Student: The target is 4a-hydroxytetrahydrobiopterin dehydratase from Alphaproteobacteria: MDPICEACLETADPADQKDIDAFTASSKEWMLVVEDNTPKLTKVYKFANFEEAQDYTNKVSRLAEDVGHHPVIVLQWGSVQVTWWSHKIKNIHPLDLILAERCDLAYAETKQIQV

The starting minibinder is: RNPFTVERALEIARELARALRSRSGRPYFAFARKRPGRPPEVIIVGDDDDPEEVLAEARRLAEQ

Modelled complex:
């Protein structure tokens, strides 16, 4: 039986701080924030209008469905904020880093569709 | 100009939650939030295999 979401297990190990630091150093618009004693990775993506922001939100939702792990998404006119953390461990898991990178890839795809 | 009001955010939240639940068959919550001095927001919280925890997170965010 394939584990679908290792970040969803209470026994999951959080990401090493070195890996988080390396990720935010290379992906500079991702910020590490602490909310309700829980570290989270967050990024705001900008768009020309609401339709593009909504399309991106749908892409992020599909990414989440594919792995069974979901971020909090805040959709506004012209922007989408995506926040990843692992609810069960109240911390960041290595899967959150992977999904944050996939969000960046989805953003690049969304911008290409605009042309 | 196309104003983005709380009423429009609520409409969009309902449509998004319905579409995501219909497409995936899993629970999603989408709700509108208006904080003082900020534009309206649509917040989407998805299922991590525990609908009760998704609902609790959605309620916590709505109270912010």

Tutor: Every structure and binding outcome here is predicted rather than measured.

Student: The first variant is E11R/L20Y/D47P. Binder E11 has no steady target contact, L20 grazes target S61, and D47 makes a backbone hydrogen bond to target H70. Is it a stronger binder than the start?

Tutor: Yes, it is predicted to be stronger and becomes the current lead. Y20 lies against target N58 and S61, hydrogen-bonding to N58. P47 keeps the backbone bond and leans on target H70, while R11 stays unengaged. Tyrosine's reach plausibly helps, but no mutation is tested alone.

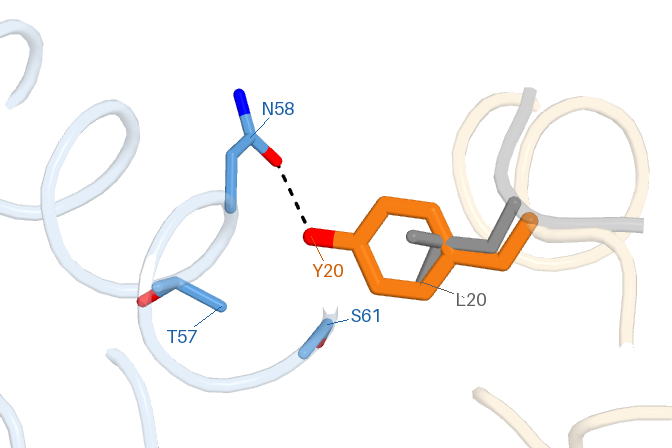
L20Y near target T57, N58 and S61, with the old side chain gray, the new orange and target residues blue. Each close-up shows one of several predicted models, with close polar atoms joined by dashes; only those that persist from model to model count as bonds in the text.

Student: Binder D48 hydrogen-bonds to target H69 and touches H87, while binder E57 pairs with target K40 and rests on W85. Is D48I/E57V bad news for binding?

Tutor: Yes, predicted binding suffers. Neither replacement holds a steady target contact, probably because hydrocarbon side chains cannot supply the carboxylates' polar bonds.

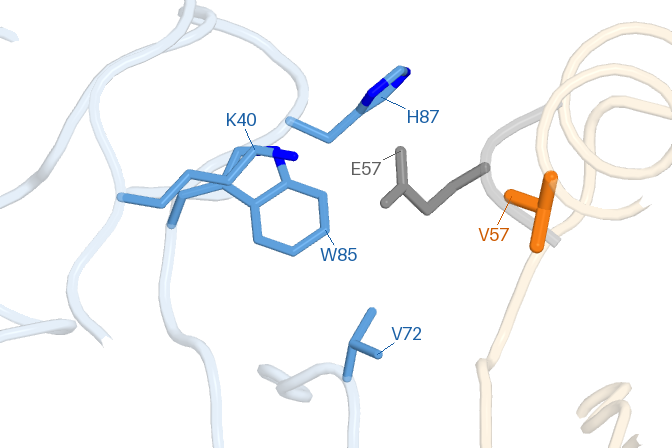
E57V beside target K40, V72, W85 and H87.

Student: Binder loop residue G46 only brushes target H70 and P71. Could G46A boost binding?

Tutor: Yes, a boost is predicted, and this becomes the current lead. A46 settles against target H70, and binder L16 gains contact with target Q54, though a few other contacts fade. The methyl seems to fill a small gap.

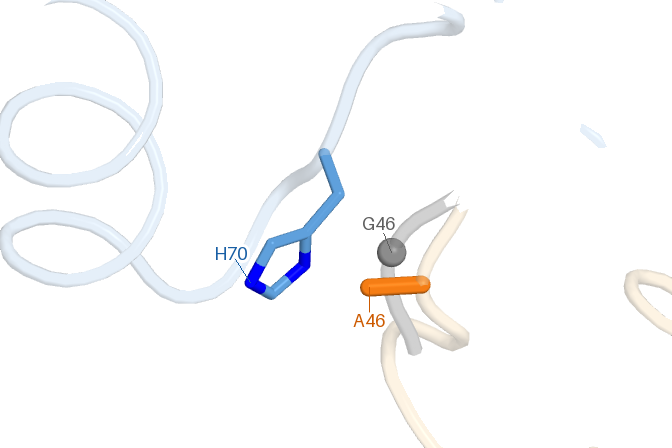
G46A beside target H70.

Student: I12, in the binder's first helix, sits against target F50. Does I12T retain, exceed or fall short of the current lead's binding?

Tutor: It falls far short in the prediction. T12 still touches F50, but binder R26 loses its salt bridge to target E65. The local contacts don't explain so large a drop.

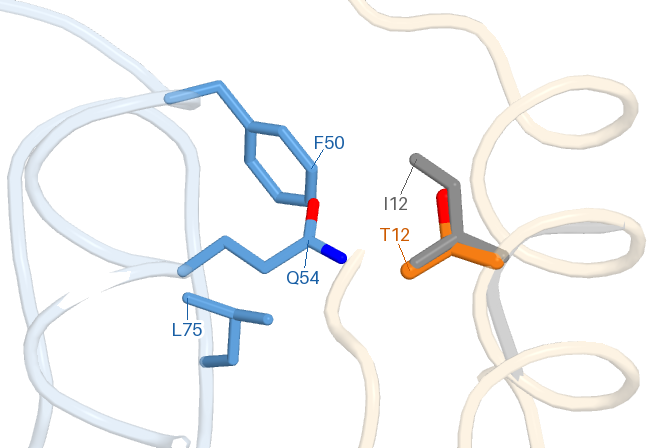
I12T among target F50, Q54 and L75.

Student: Binder P40 skims target L75 and Q76, and binder D49 skims target C8 and K88. Binder E53 touches target H87 and forms a salt bridge with K88. Would P40E/D49E/E53N be an upgrade?

Tutor: No, a large predicted downgrade, with no reliable binding pose. Losing E53's charge or proline's rigidity could be responsible, but the effects can't be separated.

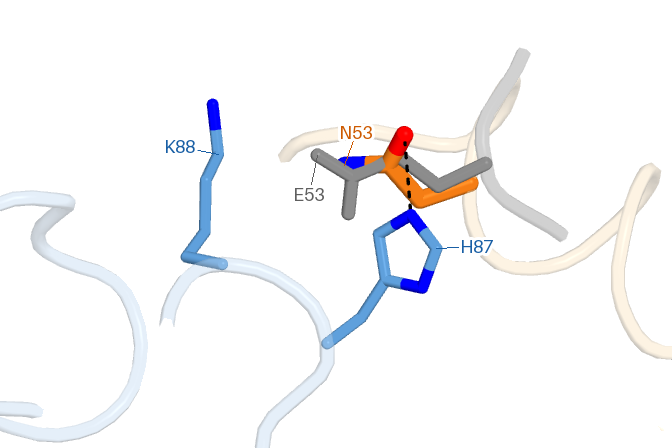
E53N with target H87 and K88.

Student: L16, in the binder's first helix, touches target Q54, while R60, in its second, hardly reaches target D36. Is L16M/R60K stronger than the current lead?

Tutor: Yes, it is computed to be stronger and becomes the current lead. M16 spans target Q54, T57 and L75, and K60 forms salt bridges with target E35 and D36, despite the nearby positive K40. Flexible methionine may fit better, and lysine may place its charge better; either could drive the gain.

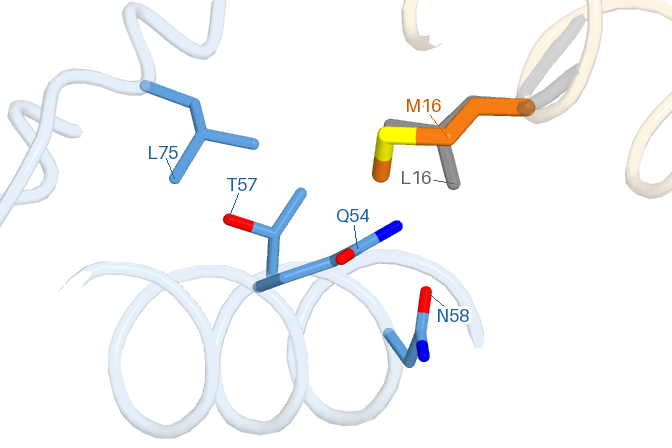
L16M among target Q54, T57, N58 and L75.

Student: Binder loop residue P39 just grazes target Q76. Is P39Q bad news?

Tutor: No, the prediction is neutral, so the current lead stays. Q39 only brushes target Q76 and W77, suggesting a peripheral position, although two polar contacts disappear elsewhere.

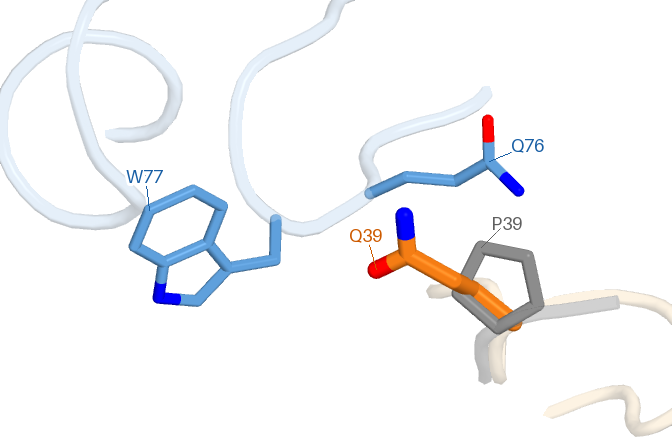
P39Q near target Q76 and W77.

Student: Binder I12 still rests on target F50. Could I12T boost binding in the current lead?

Tutor: No, predicted binding stays about level, and the mutation isn't kept. T12 maintains the F50 contact. Perhaps neighboring binder M16 now cushions a previously costly mutation, though K60 is also new since then.

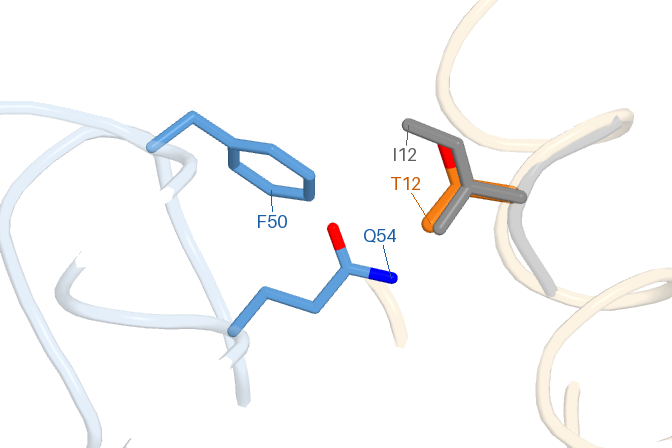
I12T beside target F50 and Q54.

Student: F31, in the binder's first strand, has no steady target contact, while K60 pairs with target E35 and D36. Does F31A/K60R match, exceed or fall short of the current lead?

Tutor: Its modelled binding falls far short. R60 pairs with D36 but not E35, A31 stays unengaged, and binder I43 loses target V74. Since earlier leads tolerate arginine here, removing phenylalanine may undermine the binder's fold, though that isn't isolated.

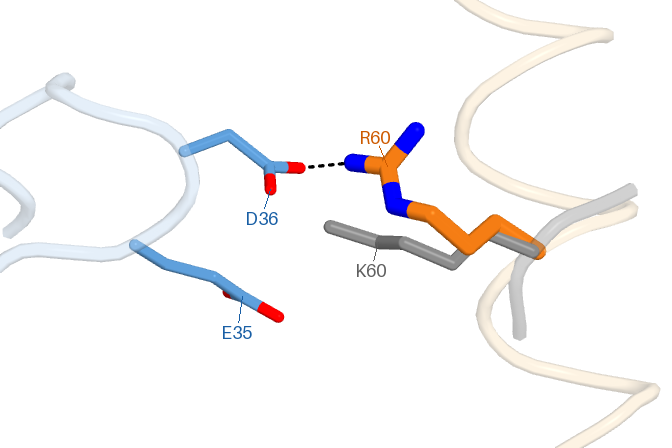
K60R near target E35 and D36.

Student: Binder R26 pairs with target E65 and hydrogen-bonds to H70. Binder V42 touches target L75, also bonding backbone to backbone, and binder D48 hydrogen-bonds to target H69 and H70. Would R26K/V42A/D48L be an upgrade?

Tutor: No, a steep predicted downgrade, with no dependable placement on the target. Lysine offers fewer hydrogen bonds, alanine less surface and leucine no carboxylate, so any could contribute.

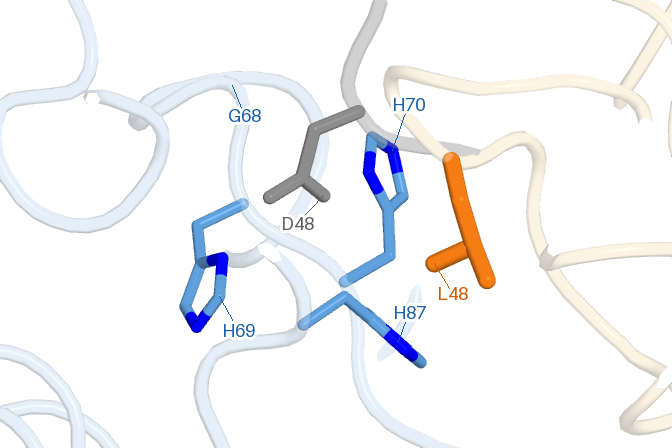
D48L with target G68, H69, H70 and H87.

Student: Binder loop residue Y28 lies against target E65 and H70, hydrogen-bonding to both and to S61. Is Y28D a stronger binder?

Tutor: No, it is predicted to be far weaker. D28 has no steady target contact, and neighboring binder R26 loses packing too. Aspartate is probably too short, and target E65 may repel it.

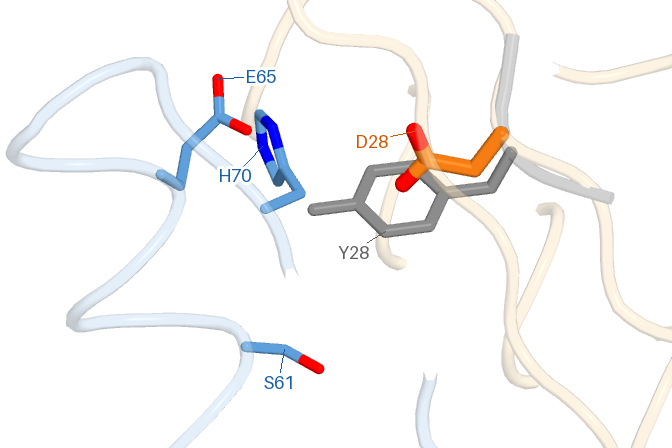
Y28D among target S61, E65 and H70.

Student: Binder R26 holds target E65 and H70, and binder D48 holds target H69 and H70. Is R26H/D48H bad news?

Tutor: Yes, computed binding suffers badly. Binder H26 merely brushes E65, and H48 finds no lasting partner. Mostly neutral histidine apparently can't replace arginine's reach and charge, aspartate's hydrogen bonds, or both.

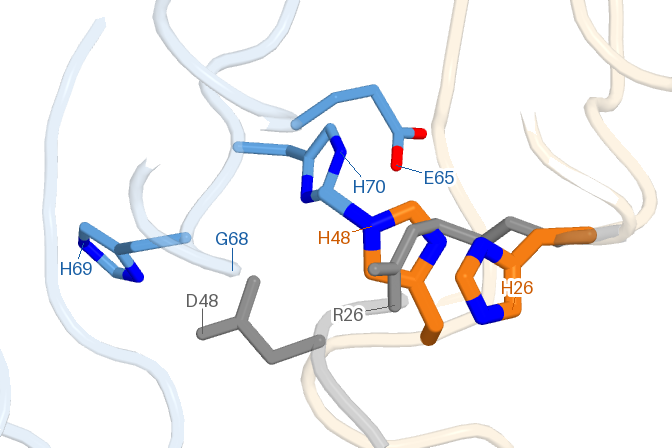
R26H and D48H near target E65, G68, H69 and H70.

Student: Binder I12 touches target F50, while binder E53 meets target H87 and pairs with K88. Could I12N/E53K boost binding?

Tutor: No, a sharp reduction is predicted. N12 still touches F50, but K53 loses both partners, and binder E57 releases target K40 and W85. Charge reversal beside K88 is a plausible cause, though polar N12 may contribute.

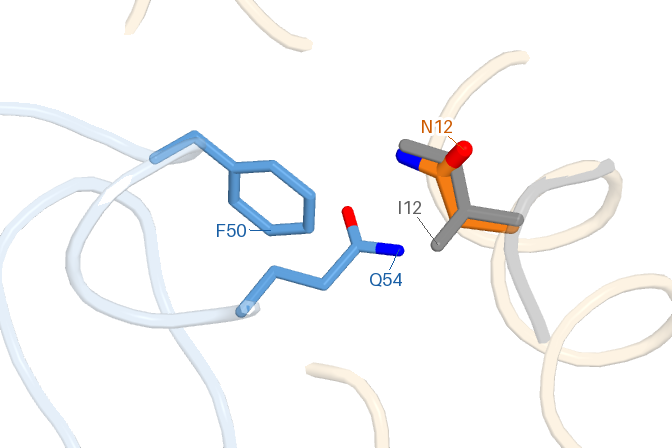
I12N beside target F50 and Q54.

Student: D48Y alone replaces the binder aspartate bonded to target H69 and H70. Does it retain, exceed or fall short of the current lead's binding?

Tutor: It is predicted to fall far short. Y48 trades those hydrogen bonds for contact with target H87. Every variant replacing D48 fares worse, suggesting that this target loop prefers a compact carboxylate.

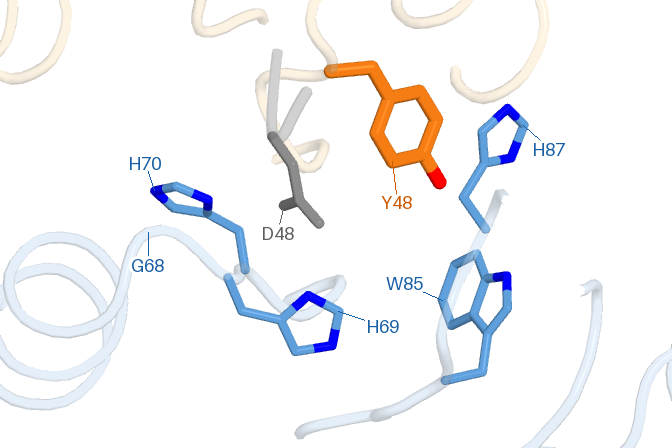
D48Y with target G68, H69, H70, W85 and H87.

Student: Binder R1 grazes target W77, and binder M16 covers target Q54, T57 and L75. Binder R23 hydrogen-bonds to target S61, near positive R62. Would R1Q/M16D/R23K be an upgrade?

Tutor: No, a major predicted downgrade, leaving no trustworthy pose to inspect. Putting aspartate's charge against hydrophobic L75 is a likely culprit, but the other mutations can't be excluded.

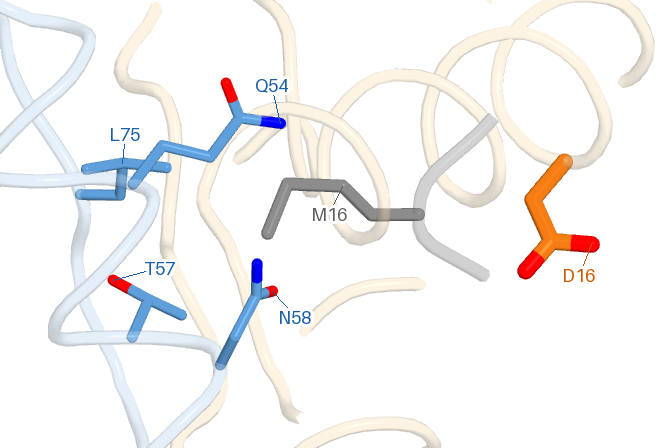
M16D, overlaid on the earlier design's pose, with target Q54, T57, N58 and L75.

Student: Binder R1 skims target W77, binder P40 skims target L75 and Q76, and binder A46 sits against target H70. Is R1I/P40M/A46N stronger than the current lead?

Tutor: No, it is predicted to be far weaker. I1 has no steady contact and M40 remains marginal. N46 touches target H70, P71 and V72, but binder R26 and Y28 lose hydrogen bonds to target H70 and S61, respectively. Asparagine may crowd the site, or losing proline may loosen the binder's loop.

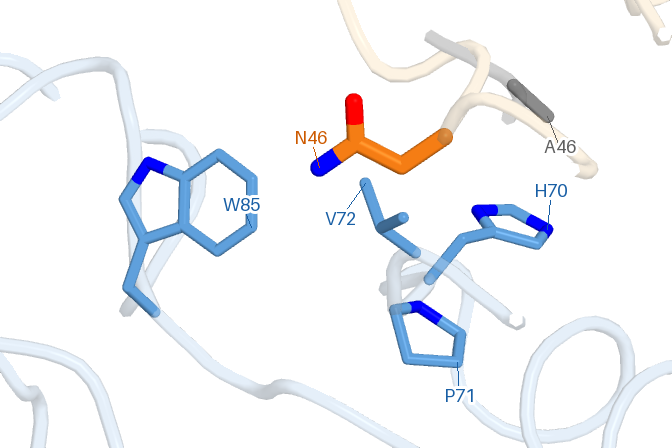
A46N among target H70, P71, V72 and W85.

Student: Which design comes out best?

Tutor: The current lead, E11R/L16M/L20Y/G46A/D47P/R60K, is predicted to bind far better than the start: RNPFTVERALRIAREMARAYRSRSGRPYFAFARKRPGRPPEVIIVAPDDDPEEVLAEARKLAEQ

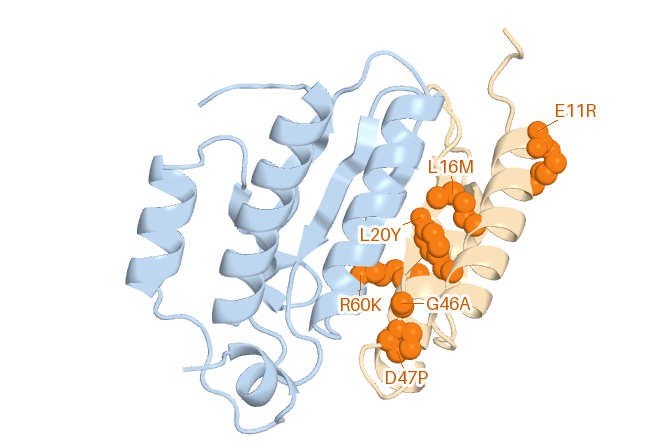
The final complex, with the target pale blue, the binder pale orange and side chains that differ from the start as orange spheres.

Student: What does this target want from a binder?

Tutor: The predictions favor a binder strand whose V42 and I44 pair backbones with target L75 and I73. Alongside it, they favor hydrophobic binder F4 and I12 against target F50, methionine at binder 16 reaching target L75, and tyrosine at binder 20 bonding to target N58, although those last two arrive with other mutations.

Around target E65, H69 and H70, they favor the binder's long, positive R26, aromatic Y28, small A46 and short, acidic D48. The binder's second helix supplies complementary charges: E53 for target K88, E57 for target K40, and K60 for target E35 and D36.

They argue most directly against aspartate at binder 28 and tyrosine at 48. Less certainly, they discourage charge at binder 16, polarity at 12, bulk at 46, losing the acid at 53, and trimming F31, even though it has no steady contact with the target.